# Mutational analysis of a minibinder against ubiquitin-related modifier 1

The target was ubiquitin-related modifier 1 from *Encephalitozoon cuniculi*: MKFRFNGASNVELNNREIELTREEVEGSSIATVGDALRYLFGKYAETRDSFFDHHGELVHGTICIINKMDWEILEKERSPVKHGDHIVLISTIHGG

The starting design was a helical minibinder of 73 residues: SILQQMTVEQLLILIVQTLAAARDRGDKGVVDATYRELQAMIDEATAKRPAEDKRLLMPFLDSLYKRFRGEIQ

The predicted pose of the binder on its target:
């Protein structure tokens, strides 16, 4: 499972890819996008300022793309995921 | 053209940031015009590609347009 980022205030994050191994996905019981995002929030603190509130929820204005589809077209946090999936987070809060 | 060389991921990011900038102007007419420009951009970018790319990009644009337009008031 891979995460990519755009619009982050931390410029280094925008050029980074975070990959979860199959062992991480299975060991953390990641089955939905919500599970994956909670894991990201907990393990990768560098993502918090741009994408998460202090409860670990995505801040308003964040676009979540799952396998090239907007999660709003799917089931948002409840959308199923597997270890081969790609997630892109885009912050639009700063006006681009 | 440069558009025809962009990946689907790069085009999705371009769509998001371009439409977000239009939303931030606070004018539904600007968002509507930007939406039409992005439709034309997708048509140009995918003109020599398998139809699958357009089938991913166009519903994404439509969903985002409805969401961002609705945020203006």
């Amino acid at each position: 499972m891979k995460f990519r980022f755009n619009g982050a205030s931390n410029v280094e994050l925008n050029n980074r890819e975070i990959e979860l191994t199959r062992e991480e996905v299975e060991g953390s019981s990641i089955a939905t996008v919500g599970d994956a995002l909670r894991y990201l929030f907990g393990k990768y603190a560098e993502t918090r300022d741009s994408f998460f509130d202090h409860h670990g929820e995505l801040v308003h204005g964040t676009i979540c793309i799952i396998n090239k589809m907007d999660w709003e077209i799917l089931e948002k946090e409840r959308s199923p995921v597997k270890h081969g999936d790609h997630i892109v987070l885009i912050s639009t809060i700063h006006g681009g | 053209s440069i558009l025809q060389q962009m990946t689907v991921e790069q085009l999705l990011i371009l769509i998001v940031q371009t439409l977000a900038a239009a939303r931030d102007r606070g004018d539904k007419g600007v968002v509507d015009a930007t939406y039409r420009e992005l439709q034309a951009m997708i048509d140009e970018a995918t003109a020599k590609r398998p139809a699958e790319d357009k089938r991913l990009l166009m519903p994404f644009l439509d969903s985002l347009y409805k969401r961002f337009r609705g945020e203006i008031q």

The site on the target centred on the hydrophobic strand residues Ile63, Ile65, Val88 and Ile90, with Arg4 and Asn6 adding polar groups. Around them lay loops bearing His60, Lys68, Asp70 and Thr92, and a helix bearing Glu72 and Ile73. The binder met this surface with helices 1 and 3.

All structures and outcomes below were computed from a model and, though plausible, were not checked by experiment. Each trial mutated the best design so far, termed the baseline, and was judged against it.

## 1. P59A

Pro59, in binder helix 3, only grazed target Ile73. Replacing it with alanine made essentially no predicted difference, and the starting design remained the baseline. Ala59 was just as marginal to the interface. Alanine generally suits a helix better than proline, but no such advantage was evident here.

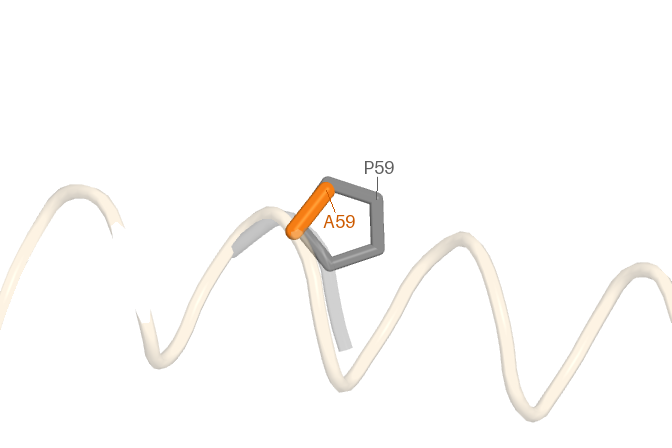
P59A is shown with the old side chain in gray and the new in orange; target residues, blue in the close-ups, are too distant to appear here. In every panel, a dashed line is a polar contact in that particular model; the description keeps to bonds found in a majority of the models.

## 2. V8F and L56Q

Val8 in binder helix 1 and Leu56 in helix 3 both rested against target Lys68. Mutating them together left the prediction about level, so neither change was kept.

Phe8 maintained the contact, whereas Gln56 almost let go of it and binder Leu12 also parted from the lysine. Elsewhere, binder Gln17 gained a hydrogen bond to target His94, and binder Arg67 to the backbone of target Thr62. These changes may have offset one another.

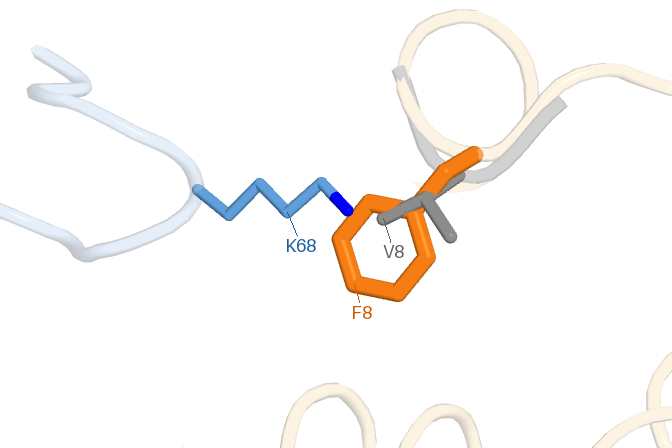
The V8F mutation is shown beside target Lys68.

## 3. M6L

Met6 lay in a binder loop and had no lasting contact with the target. Leucine brought a slight predicted gain, and M6L entered the baseline. Leu6 did not engage the target either, so the contacts offered no explanation.

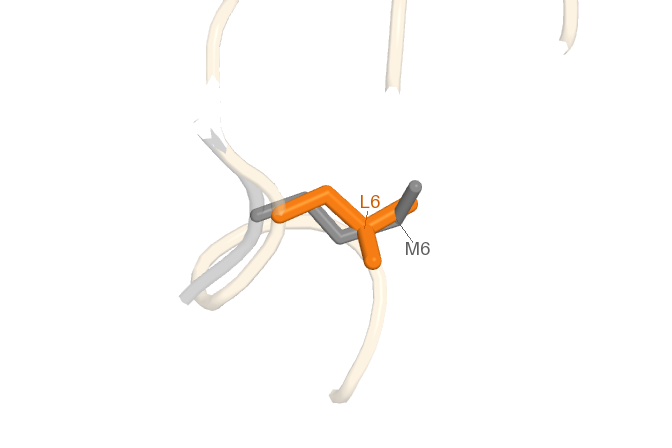
The M6L mutation is shown with no target residue near enough to draw.

## 4. Q17L, F60Y and R67W

In binder helix 1, Gln17 hydrogen-bonded to target Asn6 and the backbone of Ser91. In helix 3, Phe60 lay against target Ile65 and Asp70, and binder Arg67 formed a salt bridge with target Glu72. The three mutations caused a large predicted loss and were discarded.

The binder shifted on the site. Its Leu17 met target Ile90, and its Trp67 met target Glu75. Its Tyr60 touched target Ile65, Trp71 and Ile73 and hydrogen-bonded to the backbone of Ile66 and Glu72. Meanwhile, binder Val8, Leu12 and Leu56 all left target Lys68. The new contacts probably could not repay the lost polar pairings and displaced packing, although no single mutation could be blamed.

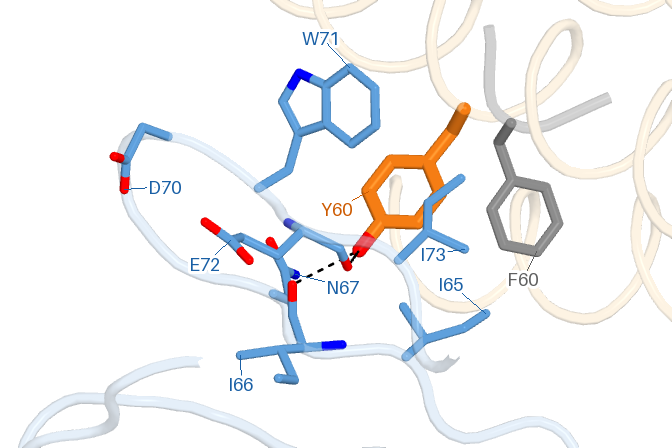
The F60Y mutation is shown with the target segment from Ile65 to Ile73, including Asp70, Trp71 and Glu72.

## 5. L12Q and P59A

Leu12, in binder helix 1, sat against target Ile65 and Lys68, while binder Pro59 skimmed target Ile73. The result of mutating both was a predicted gain, and the pair was carried forward.

Gln12 preserved the leucine's packing and added a hydrogen bond to the backbone of target Lys68. Binder Ser63 also gained a hydrogen bond to target Asp70, while Ala59 stayed peripheral. Since P59A alone had been neutral, L12Q was the likelier cause. Glutamine plausibly suited this border between strand and loop because its methylene groups can cover a nonpolar surface while its amide reaches exposed backbone.

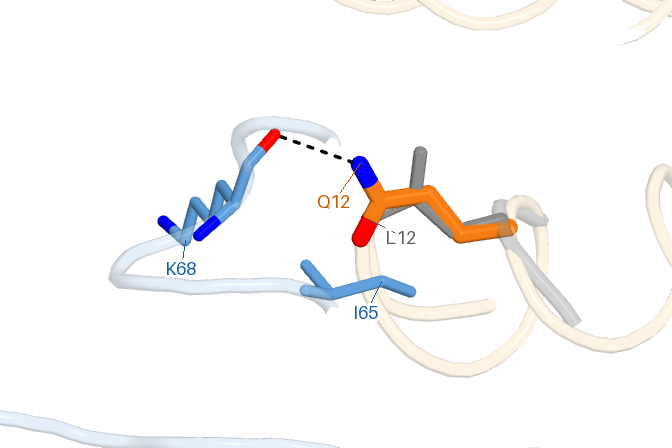
The L12Q mutation is shown with target Ile65 and Lys68.

## 6. V8F, R25Q and A33R

Binder Val8 touched target Lys68, whereas Arg25 in binder helix 1 and Ala33 in helix 2 had no persistent partner on the target. Together the mutations yielded a slight predicted gain, and all three joined the baseline.

Phe8 lay against the same lysine, and Gln25 and Arg33 remained outside the interface. Binder Glu9 gained packing against target Arg4, while binder Leu56 lost its contact with target Lys68. An aromatic ring may cover the lysine's aliphatic stem better than valine, but V8F had brought no gain alongside L56Q, and the other mutations could equally have contributed.

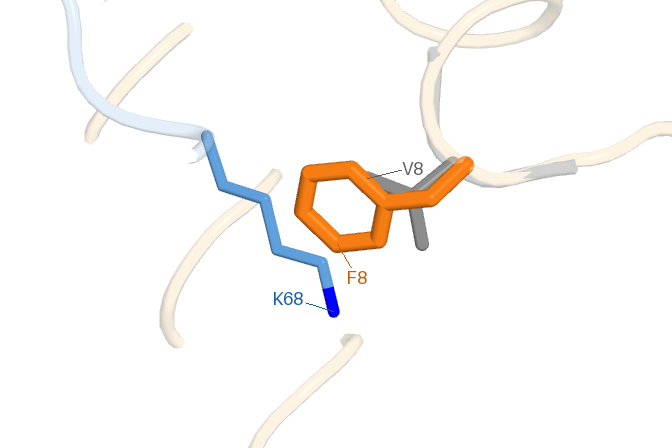
The V8F mutation is shown next to target Lys68.

## 7. Q12L and Y35F

Binder Gln12 contacted target Ile65 and Lys68 and hydrogen-bonded to the latter's backbone; Tyr35, in binder helix 2, made no regular contact. A predicted loss followed their mutation, and the baseline stood.

Leu12 retained only target Ile65, although binder Leu56 returned to target Lys68. An effect of Y35F could not be excluded, but this trial and trial 5 both suggested that the glutamine's hydrogen bond was valuable.

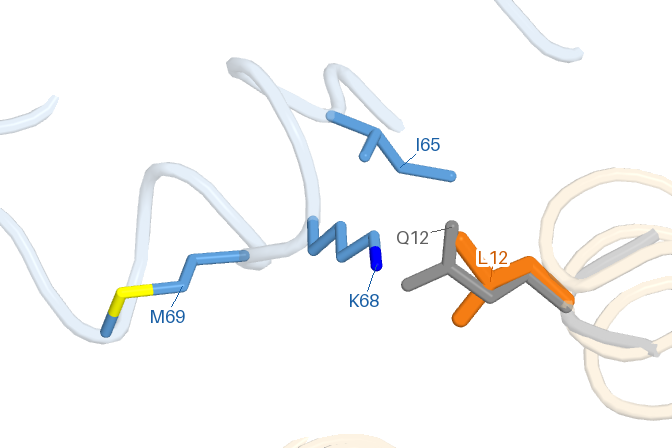
The Q12L mutation is shown with target Ile65, Lys68 and Met69.

## 8. V16A

Val16 projected from binder helix 1 onto target Ile63 and Ile90, in the hydrophobic centre of the site. Shortening it to alanine gave a slight predicted gain, and the mutation was retained.

Ala16 touched only target Ile90, and binder Gln12 stopped packing against target Lys68 while keeping its hydrogen bond. Reduced contact did not itself explain a gain. One possibility is that the smaller side chain let the helix settle more comfortably over the bulky isoleucines.

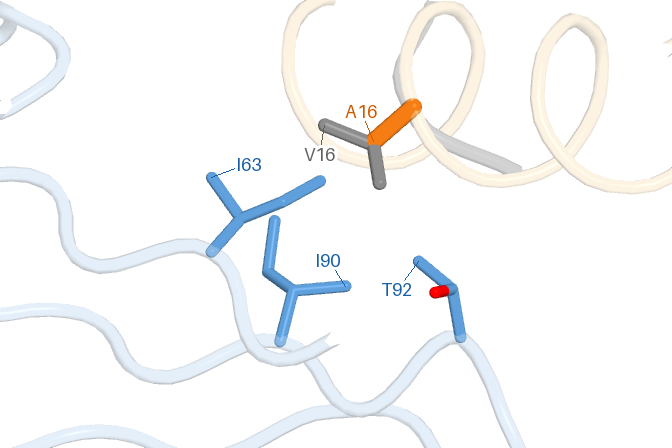
The V16A mutation is shown with target Ile63, Ile90 and Thr92.

## 9. F8H

Binder Phe8, which leaned on target Lys68, was exchanged for histidine. The predicted outcome was neutral, and phenylalanine stayed.

His8 made the same contact, suggesting that either ring could serve. Among the changes elsewhere, binder Glu9 gained a hydrogen bond to target His86, while binder Glu71 lost its hold on target His60.

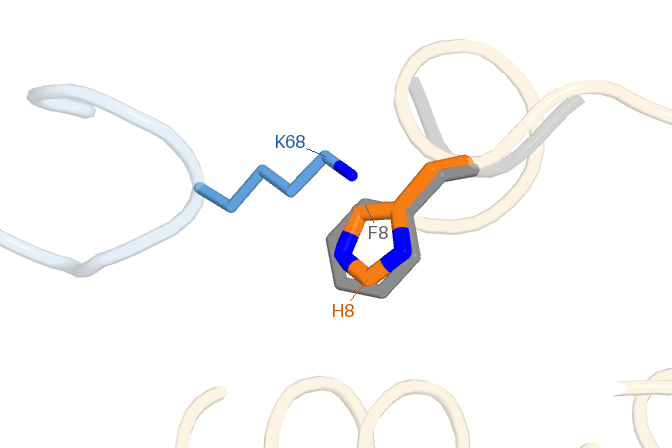
The F8H mutation is shown beside target Lys68.

## 10. R23T and E71N

Arg23, in binder helix 1, hydrogen-bonded to the side chain and backbone of target Thr92. Glu71, in binder helix 3, lay against target His60 and hydrogen-bonded to it. This trial ended in a predicted loss, leaving the baseline unchanged.

Thr23 instead contacted target His94, which binder Asn71 only brushed. Binder Asp24 picked up contacts with target Ile93 and His94. The shorter side chains probably could not reach the original loop partners, though the cost of each mutation was not separable.

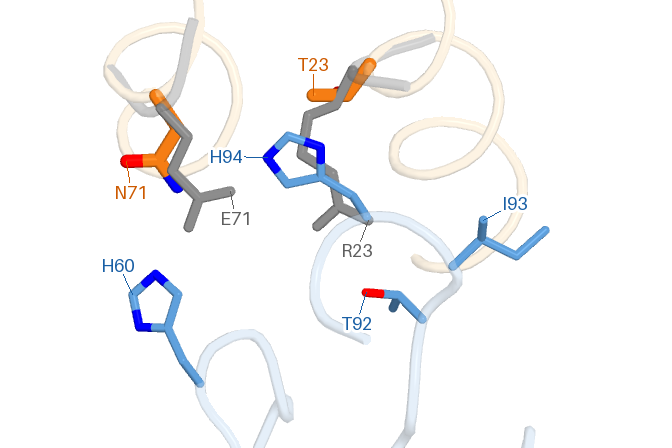
The R23T and E71N mutations are shown with target His60, Thr92, Ile93 and His94.

## 11. E9Y

Glu9, in binder helix 1, lay alongside target Arg4 and formed a salt bridge with it. Tyrosine produced a predicted loss and was not adopted.

Tyr9 packed against target Arg4 and Val88 but could not supply a negative charge. Because this mutation was made alone, it gave fairly direct evidence that charge pairing mattered more here than added nonpolar contact.

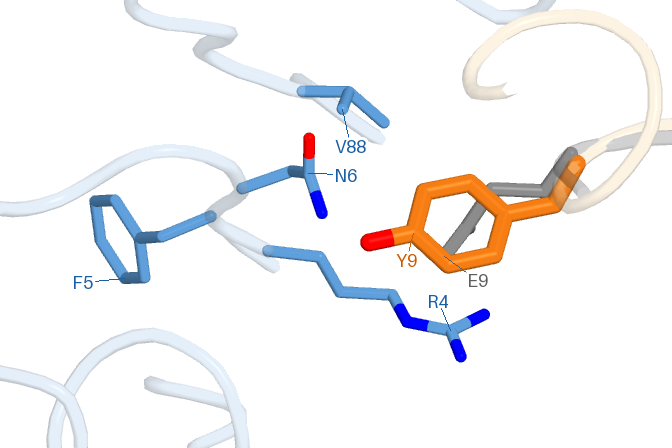
The E9Y mutation is shown with target Arg4, Phe5, Asn6 and Val88.

## 12. S63Y and L64V

In binder helix 3, Ser63 touched target Asp70 and Ile73 and hydrogen-bonded to the aspartate, while its neighbour Leu64 covered target Ile63. The pair of mutations led to a predicted loss and was set aside.

Tyr63 kept contact with target Ile73 but not Asp70, and binder Val64 still reached target Ile63. The missing hydrogen bond was a plausible cause, as were valine's smaller size and weaker preference for helices.

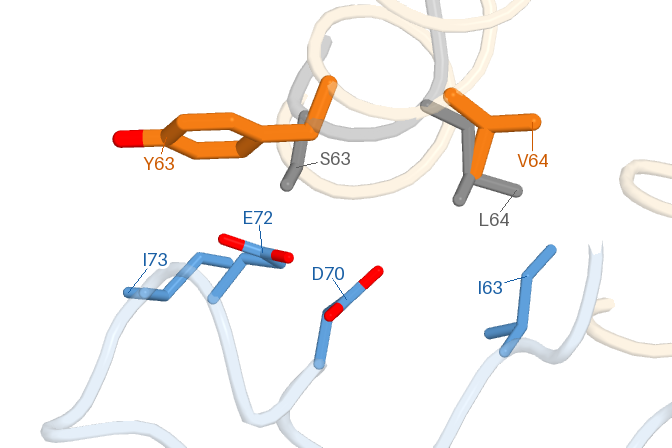
The S63Y and L64V mutations are shown with target Ile63, Asp70, Glu72 and Ile73.

## 13. A59P

Binder Ala59, in glancing contact with target Ile73, was returned to proline. Neither a gain nor a loss was predicted, and alanine remained in the baseline.

Pro59 was similarly peripheral, although binder Phe60 lost contact with target Ile63 and binder Glu71 lost its hydrogen bond to target His60. This indifference to position 59 supported L12Q as the source of the gain in trial 5.

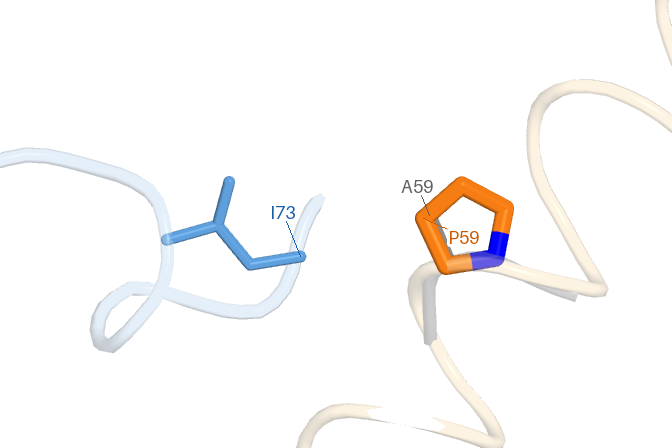
The A59P mutation is shown near target Ile73.

## 14. I13N, F60K and S63Y

Ile13, in binder helix 1, rested on target Asn6. Binder Phe60 spanned target Ile63, Ile65 and Asp70, and binder Ser63 touched target Ile73 and hydrogen-bonded to Asp70. The predicted loss from mutating all three was large, and none was kept.

No reliable bound arrangement emerged, so new contacts could not be assigned. Placing a charged lysine over the target's isoleucines was probably costly, but I13N also removed a hydrophobic side chain, and S63Y had featured in an earlier loss.

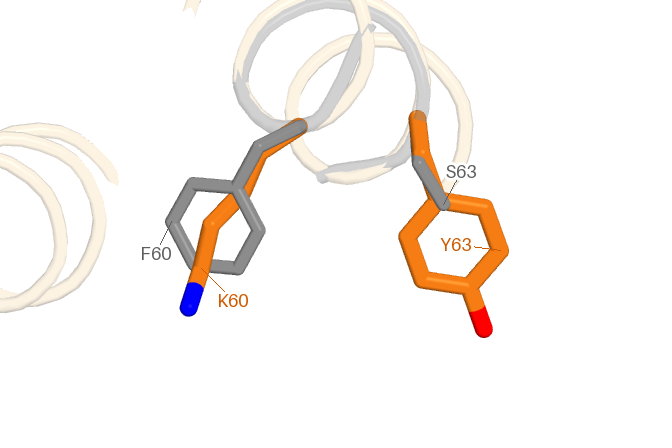
The F60K and S63Y mutations are shown with the old binder superimposed on the new pose and no target residue near enough to draw.

## The final design

The best design was the baseline established in trial 8: SILQQLTFEQLQILIAQTLAAARDQGDKGVVDRTYRELQAMIDEATAKRPAEDKRLLMAFLDSLYKRFRGEIQ

It carried M6L, V8F, L12Q, V16A, R25Q, A33R and P59A. Together these amounted to a large predicted gain over the start, with a confidently modelled interface.

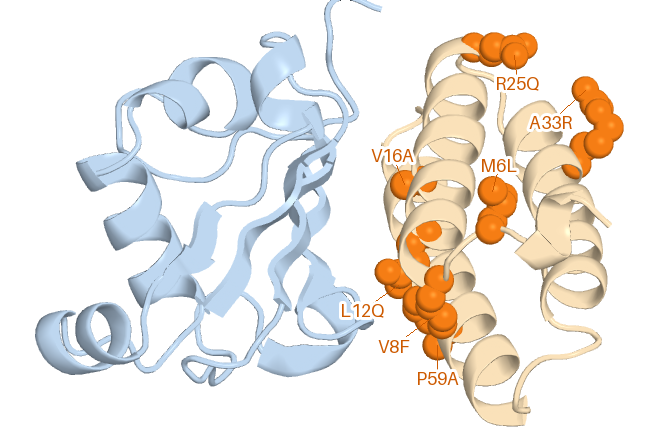
The final complex is shown with the target in pale blue, the binder in pale orange and the side chains that differ from the start as orange spheres.

## What the predictions favored

Over the target's Ile63, Ile65 and Ile90, the favored binder presented a hydrophobic face: bulky Phe60, Leu64 and Phe68, with small alanine slightly preferred to valine at position 16. Either phenylalanine or histidine served at binder position 8, against target Lys68, and position 59 accepted alanine or proline.

Around that centre, the predictions favored matched polar groups. The best support was for an acidic residue at binder position 9, facing target Arg4, and a glutamine at position 12, reaching the backbone of target Lys68. Combined mutations also suggested keeping binder Gln17, Arg23, Ser63 and Glu71 for target Asn6, Thr92, Asp70 and His60, respectively. The changes to avoid, on this evidence, were trading these polar partners for aromatic or aliphatic bulk, shortening the side chains that reached the target's loops, and probably placing a charge over the hydrophobic centre.